# Redesigning a Minibinder for a Nudix Hydrolase Domain, Edit by Edit

The target is a Nudix hydrolase domain-containing protein from Alcanivorax.

Target sequence: MTIFRSLLLLSVLLPSLQALADCPRVPGQEDDRRANAGCLIVRDQQVLLISHRWGGKLGVPGGTLEPGELAQCTAYRETLEESGVRVVVGERLQVMKNGFHLYRCHLQQPVDSGGPVDVPRSGLAEVSAIDWYPLSSLSKARWRFEYQFEQFLQVAAEAMQGGTAPDPDSASNGQPEK

Starting minibinder: QLTPEERAILKTKQGQEVLEIIRKDKKLGKKYLLTAEDKKKIFAFIAKFGEDAFANFTKNAYNALQ

Here is the predicted structure of the unmutated complex.
């Protein structure tokens, strides 16, 4: 019993570890891509952006993958570290010109409506502000990587028309036939 | 642009170390990435002066540096 329990517990722990990505993902939208990645988070026709310290250039929360990390989990981890916001990571919306993977990300919990988000301690060195922006308030000159700005606007506008993440059952039923 | 308190911070080791990081960031712009050493100096500043002082001092120093 003890030896069998130890072997089975290791096996059970292994399937539990195998079944769990290191980050929350929308069921049915998991992928195994590895890349630098970030989150597009949409709320009330606004997107959550970080201002980079100290020039104040804007970008989505995101960053560089760790060794062995899935791109969806890079998006989750960097969003948590930079903005303090917990998300469930959905589908990839775009591979940006520099290879950055932009994912649709959904708030796990409500953030205070319409106001600035407090910069978490983990983000203090690199992030000066976190806020919600209507797309009309953005400009190429404000964007940290200016050559990506038009691509970002197009993706964000399309995502805003798509609304919130679909129900996993709805996503499964809505899978295209061709 | 610096307040009297912020000018006093400039006289400290922590203030000078963070000021040098700001100079590098402003000079190099988008190409400057904070190193682990830079972050260590920043958190030492925060430990000594607090988060509000860090935010205010660095914003005002960055703007003052042209």
């Amino acid at each position: 019993m003890t030896i069998f329990r130890s072997l089975l517990l290791l096996s059970v722990l292994l399937p539990s570890l195998q079944a769990l990505a290191d980050c929350p993902r929308v069921p049915g939208q998991e992928d195994d891509r590895r890349a630098n990645a970030g989150c597009l988070i949409v709320r009330d026709q606004q997107v959550l952006l970080i201002s980079h310290r100290w020039g104040g250039k804007l970008g989505v929360p995101g960053g560089t993958l760790e060794p062995g990390e899935l791109a969806q989990c890079t998006a989750y981890r960097e969003t948590l570290e930079e903005s303090g916001v917990r998300v469930v990571v959905g589908e990839r919306l775009q591979v940006m010109k520099n290879g950055f993977h932009l994912y649709r990300c959904h708030l796990q919990q409500p953030v205070d409506s319409g106001g600035p988000v407090d910069v978490p301690r983990s983000g203090l060195a690199e992030v000066s502000a976190i806020d919600w922006y209507p797309l009309s308030s953005l400009s190429k000159a404000r964007w940290r990587f200016e050559y990506q700005f038009e691509q970002f606007l197009q993706v964000a506008a399309e995502a805003m028309q798509g609304g919130t993440a679909p129900d996993p059952d709805s996503a499964s039923n809505g899978q295209p036939e061709k | 642009q610096l307040t009297p308190e912020e000018r006093a911070i400039l006289k400290t080791k922590q203030g000078q170390e963070v000021l040098e990081i700001i100079r590098k960031d402003k000079k190099l712009g988008k190409k400057y990435l904070l190193t682990a050493e830079d972050k260590k100096k920043i958190f030492a500043f925060i430990a000594k002066f607090g988060e509000d002082a860090f935010a205010n001092f660095t914003k005002n120093a960055y703007n003052a540096l042209q």

Everything said here about structure and binding comes from computational prediction, not from laboratory measurement.

## F43H and F54H

This mutant replaced two of the binder's phenylalanines with histidine. F43, on helix 3, packed against the target's A125. F54, on helix 4, packed against the target's R53. Both replacements trade a greasy ring for a smaller, more polar one.

In the F43H and F54H variant, recognition of the target was predicted to be poorer than in the parent, so the starting design stayed in place. The model did not settle on a trustworthy position for either histidine, so no new contacts can be read. A likely reason is that histidine, being more polar, is a weaker partner for surfaces that phenylalanine had covered. Because the edits came together, neither can be blamed alone.

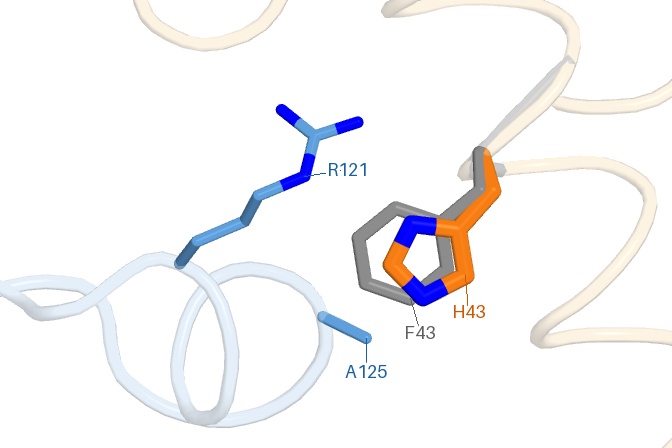
F43H, with the variant laid onto the earlier design's pose and the target's R121 and A125 drawn; the old side chain is gray, the new one orange and the target's residues blue. The close-ups each come from a single predicted structure, whose polar contacts are dashed; the text follows the consensus of the predictions, so the two can differ.

## I46L and T58Y

Next, I46 on helix 3 became leucine and T58 on helix 4 became tyrosine. I46 had packed against the target's L124. T58 had both hydrogen bonded to the target's W54 and packed against it.

I46L with T58Y, predicted call: worse. The parent was still the starting design. Again the model gave no reliable placement for the new side chains. I46L is a mild change, one greasy side chain for another of the same size, while T58Y puts a large ring where a small side chain had been. Crowding near W54 is therefore a reasonable suspicion, but the pair was never separated.

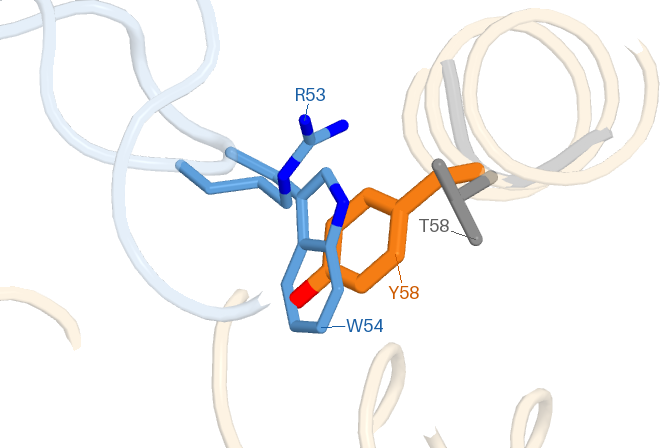
T58Y, with the variant laid onto the earlier design's pose and the target's R53 and W54 drawn.

## F43Y and E51D

Here F43, the helix 3 residue packed on the target's A125, became tyrosine. On helix 4, E51 became aspartate, which has the same charge on a shorter side chain. E51 had formed a salt bridge with the target's R121 and packed against L124.

Under F43Y and E51D, binding to the target was predicted to be better, and both replacements were carried into the new parent. Y43 kept its packing on A125, added packing on R121, and formed side-chain hydrogen bonds to the target's backbone at R121 and S122. D51 kept both of E51's contacts. The likeliest gain is tyrosine's hydroxyl, which lets the ring pack and hydrogen bond at once, though a contribution from E51D can't be excluded.

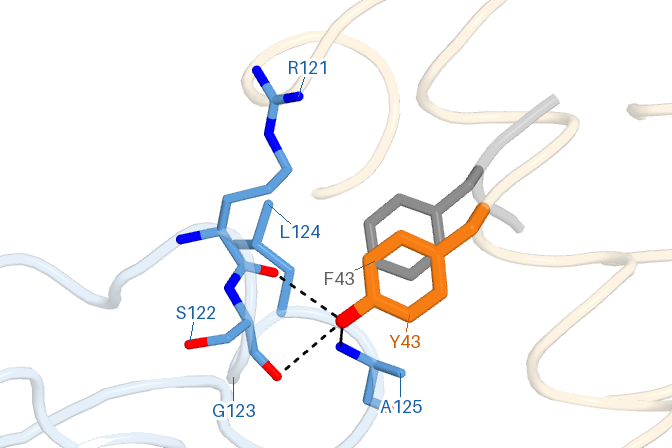
F43Y, with the target's R121, S122, G123, L124 and A125 drawn.

## K30R and Y43M

K30 sits in a binder loop, where it made a salt bridge with the target's E146. It became arginine, which keeps the positive charge. Y43, with its packing on R121 and A125 and its hydrogen bonds to the backbone of R121 and S122, became methionine.

The K30R and Y43M variant's predicted binding to the target fell far below the parent's, and neither replacement was kept. The model was unsure where both new side chains sit. Methionine can offer greasy contact but has no hydroxyl to replace tyrosine's hydrogen bonds, which may account for part of the drop. How much K30R added is unknown.

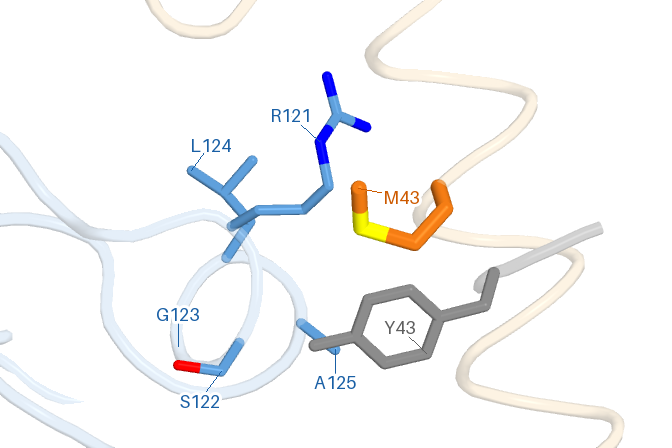
Y43M, with the target's R121, S122, G123, L124 and A125 drawn.

## K30G

The same loop position was then changed alone, from lysine to glycine. This removed the whole side chain, including the charge that had paired with the target's E146.

The interaction made by the K30G variant was predicted to gain strength over the parent, and G30 was carried forward. In place of the salt bridge, the binder's own backbone at G30 hydrogen bonded to the target's R144. Elsewhere, the side chain of the binder's D25 gained a hydrogen bond to the backbone of W54. One inference is that the lost charge pair was worth less than these two new bonds, and that having no side chain helped the loop backbone come close.

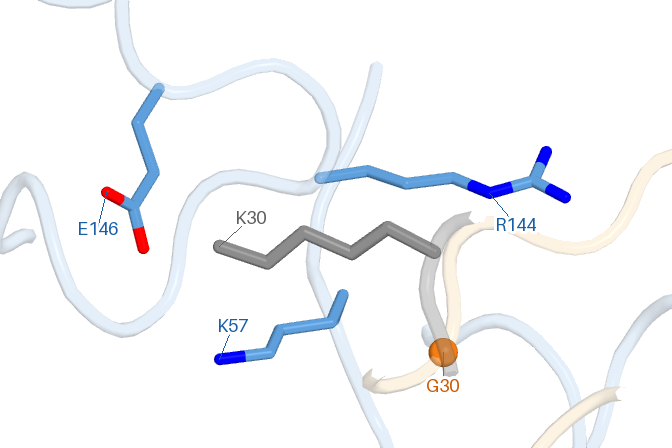
K30G, with the target's K57, R144 and E146 drawn.

## F54Y

F54 on helix 4 was packed against the target's R53 and W54. The replacement was tyrosine, which keeps the ring and adds a hydroxyl.

The binder with F54Y was a stronger predicted hit than its parent, and Y54 was kept. It still packed on R53, gave up W54, and now packed on A125, with a side-chain hydrogen bond to that residue's backbone. There were costs: D25 lost its hydrogen bond to the backbone of W54, and D51 no longer packed on R121. The new polar contact at A125 probably outweighed them.

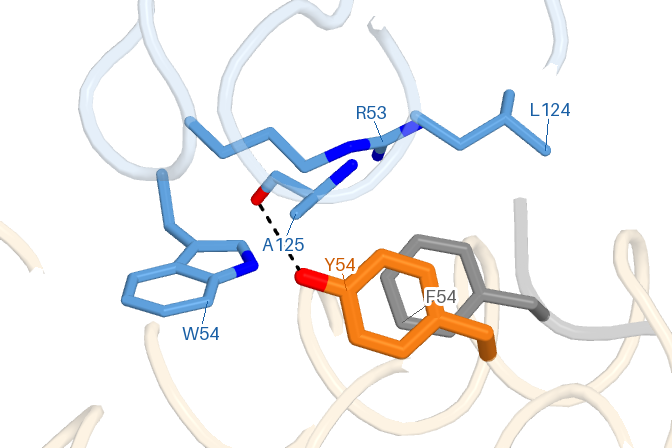
F54Y, with the target's R53, W54, L124 and A125 drawn.

## I22L and K39E

I22, on helix 2, packed against the target's W54 and became leucine. K39, on helix 3, packed on the target's E126 and formed a salt bridge with it. Its replacement, glutamate, reverses the charge.

In the I22L and K39E variant, recognition of the target was predicted to be poorer than in the parent, which was retained. L22 still packed on W54. E39, however, placed a negative charge close to the negative E126, and the binder's Y62 lost its packing on the target's G55. Repulsion between like charges is the natural suspect, although I22L was not tested separately.

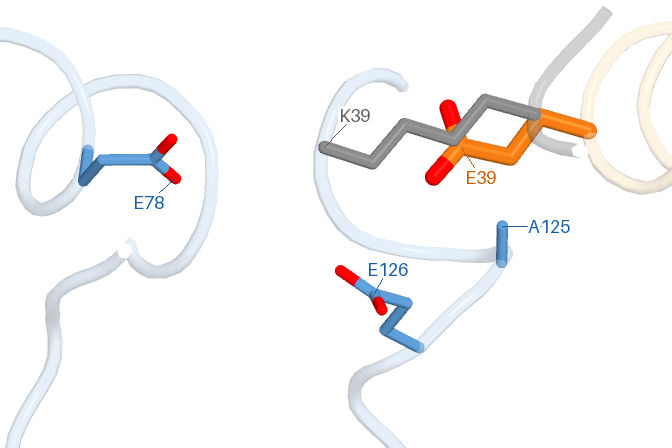
K39E, with the target's E78, A125 and E126 drawn.

## Y32W and Y54V

Y32 lies in a binder loop and reached the target's R144 through a backbone hydrogen bond. It became tryptophan. Y54, packed on R53 and A125 and hydrogen bonded to the backbone of A125, became valine.

Y32W with Y54V, predicted call: far worse. Neither replacement was kept. W32 preserved the backbone bond to R144, as might be expected of a contact that doesn't use the side chain. V54 was left with only slight contact with R53 and L124, and a new contact between the binder's I42 and the target's W54 did not make up for it. Valine is small and has no polar group, so it can't do tyrosine's job, but Y32W may also have contributed.

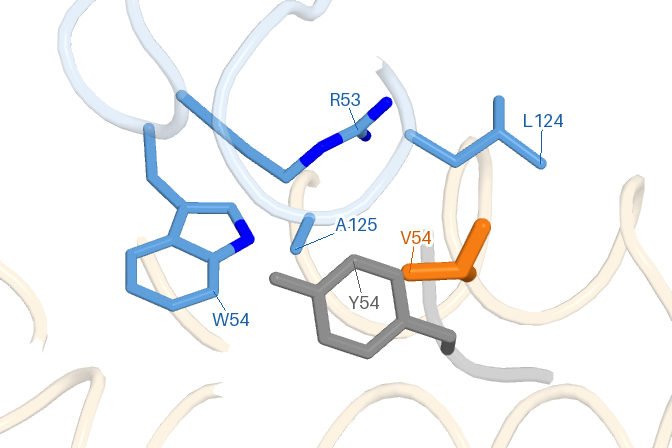
Y54V, with the target's R53, W54, L124 and A125 drawn.

## L34E

L34, in a binder loop, packed against the target's A125 and E126. Glutamate took its place, swapping a greasy side chain for a negatively charged one.

Under L34E, binding to the target was predicted to be far worse, and the parent kept its leucine. E34 sat near E126, which carries the same charge, and Y54 lost its packing on A125. As this was a single replacement, the drop belongs to it, and charge repulsion together with lost greasy contact is a plausible cause.

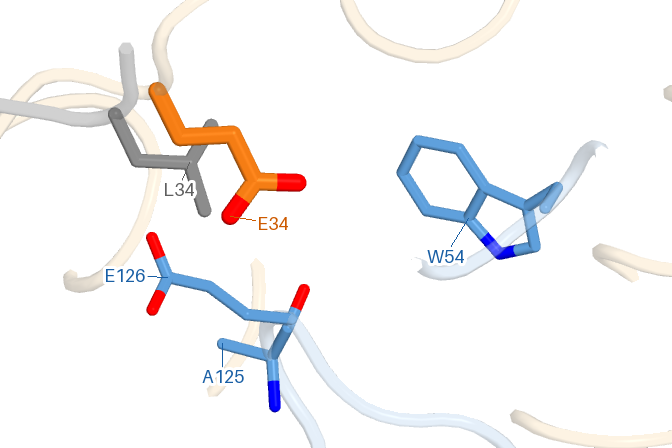
L34E, with the target's W54, A125 and E126 drawn.

## L34M and T58S

This mutant changed L34 to methionine, which is also greasy but longer and more flexible. It also changed T58 on helix 4 to serine, which keeps the hydroxyl and drops a methyl group. T58 had hydrogen bonded to and packed on the target's W54.

The L34M and T58S variant's predicted binding to the target outperformed the parent's, and both replacements were carried forward. M34 held on to A125 and E126 and added packing on W54. S58 kept both of threonine's contacts. The extra reach of methionine is a tempting explanation, but the two edits were not separated.

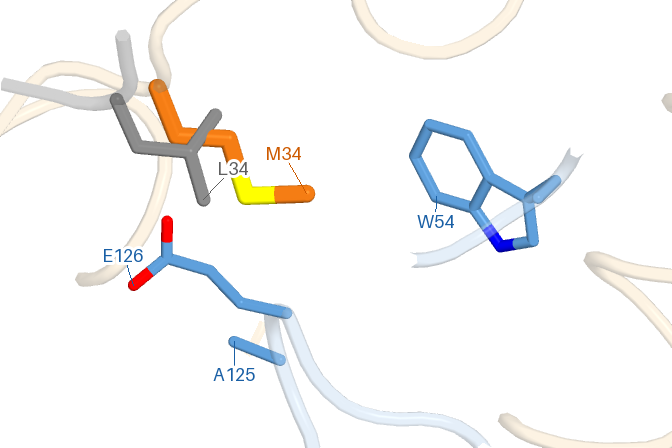
L34M, with the target's W54, A125 and E126 drawn.

## Y43E

By now the side chain of Y43 hydrogen bonded to the target's backbone at R121, S122, L124 and A125, while its ring packed on R121 and A125. Glutamate replaced it.

The interaction made by the Y43E variant was predicted to lose strength against the parent, so Y43 stayed. E43 made no lasting contact with the target. Its negative charge might have been expected to suit the positive R121, but that attraction apparently did not replace what the tyrosine ring and hydroxyl supplied.

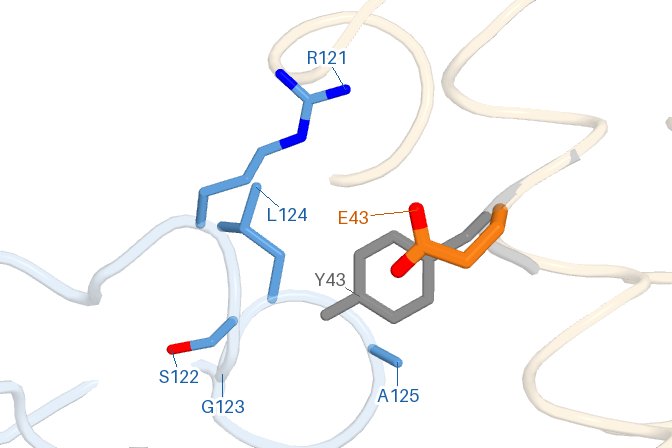
Y43E, with the target's R121, S122, G123, L124 and A125 drawn.

## Y43H

The same tyrosine was then replaced by histidine, which is aromatic and can hydrogen bond, but is smaller.

The binder with Y43H was a weaker predicted hit than its parent, and Y43 stayed again. H43 only grazed R121 and A125, and the backbone hydrogen bonds were gone. Having a ring and some polarity was evidently not enough; histidine's smaller size may leave it short of the contacts tyrosine makes.

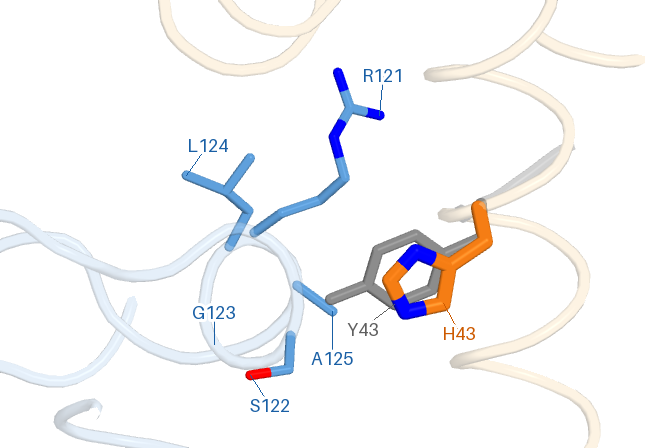
Y43H, with the target's R121, S122, G123, L124 and A125 drawn.

## G30A

G30, the loop residue whose backbone hydrogen bonded to the target's R144, became alanine, a change of a single methyl group.

In the G30A variant, recognition of the target was predicted to be poorer than in the parent, and glycine was retained. A30 had only faint contact with R144 and F145, and the backbone bond was lost. Y54 gained packing on W54, without rescuing the design. Alanine is less flexible than glycine, which may make the loop shape needed for that bond harder to reach.

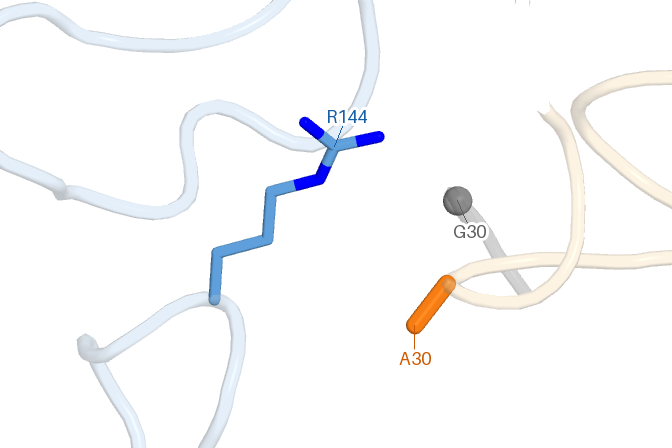
G30A, with the old binder laid onto the new pose and the target's R144 drawn.

## Y54L

Y54 was tested alone this time, with leucine replacing the tyrosine that packed on R53 and A125 and hydrogen bonded to the backbone of A125.

Y54L, predicted call: far worse. The parent kept Y54. L54 still packed on R53 but lost both contacts with A125, and Y43 lost its hydrogen bonds to the backbone of L124 and A125. D25 regained a hydrogen bond to the backbone of W54, and I42 packed on W54, yet neither offset the damage. Leucine is greasy but can't hydrogen bond through its side chain, which fits the loss.

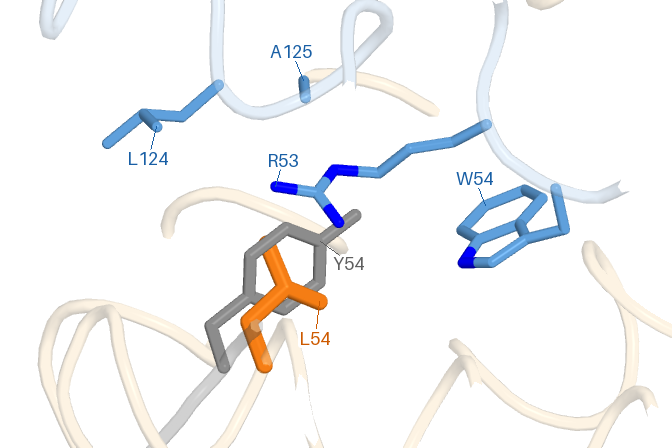
Y54L, with the target's R53, W54, L124 and A125 drawn.

## D25E and M34F

D25, on helix 2, packed on the target's W54 and became glutamate, with the same charge on a longer side chain. M34, in the loop, packed on W54, A125 and E126 and became phenylalanine.

Under D25E and M34F, binding to the target was predicted to be far worse, and neither replacement was adopted. E25 kept its packing on W54 and even gained a salt bridge with R144. F34 kept W54 and E126 but lost A125. That one lost contact seems too little to explain so large a drop, and the contacts offer no fuller account.

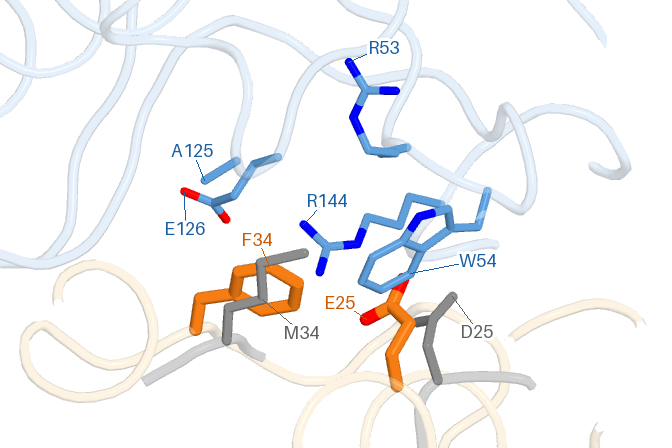
M34F and D25E, with the target's R53, W54, A125, E126 and R144 drawn.

## The final design

The best design overall was therefore the parent that already carried L34M and T58S. It differs from the start by K30G, L34M, F43Y, E51D, F54Y and T58S, and is predicted to bind far better than the starting design.

Final design: QLTPEERAILKTKQGQEVLEIIRKDKKLGGKYLMTAEDKKKIYAFIAKFGDDAYANFSKNAYNALQ

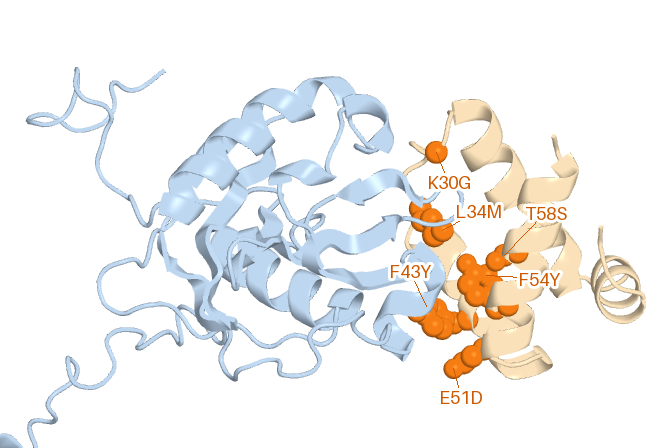
The whole final complex, with the target in pale blue, the binder in pale orange, and the side chains that differ from the start as orange spheres.

## What this target wants from a binder

The predictions favor tyrosine at binder positions 43 and 54, where a ring packs beside the target's R121 to A125 stretch or R53 while a hydroxyl reaches the backbone. At 43, histidine and glutamate each fell short alone. At 54, leucine alone was much worse. Methionine at 43 and valine at 54 also did badly, though in paired edits.

At position 30, glycine is favored over both lysine and alanine, apparently because its backbone can bond to R144. Position 34 wants a greasy, flexible side chain over W54, A125 and E126; leucine served and methionine may be better, while phenylalanine came with a large loss in a paired edit.

Charge matters near E126. Glutamate at 34 was strongly unfavorable, and the K39E result, though paired, points the same way, so lysine at 39 is the safer choice. An acidic residue at 51 suits R121, and a small hydroxyl side chain at 58 suits W54. The greasy helix 2 residues I21 and I22 also cover W54, but their importance was not isolated.

The main things to avoid are negative charge beside E126, and replacements at 43 or 54 that give up either the ring's packing or the hydroxyl's hydrogen bonds.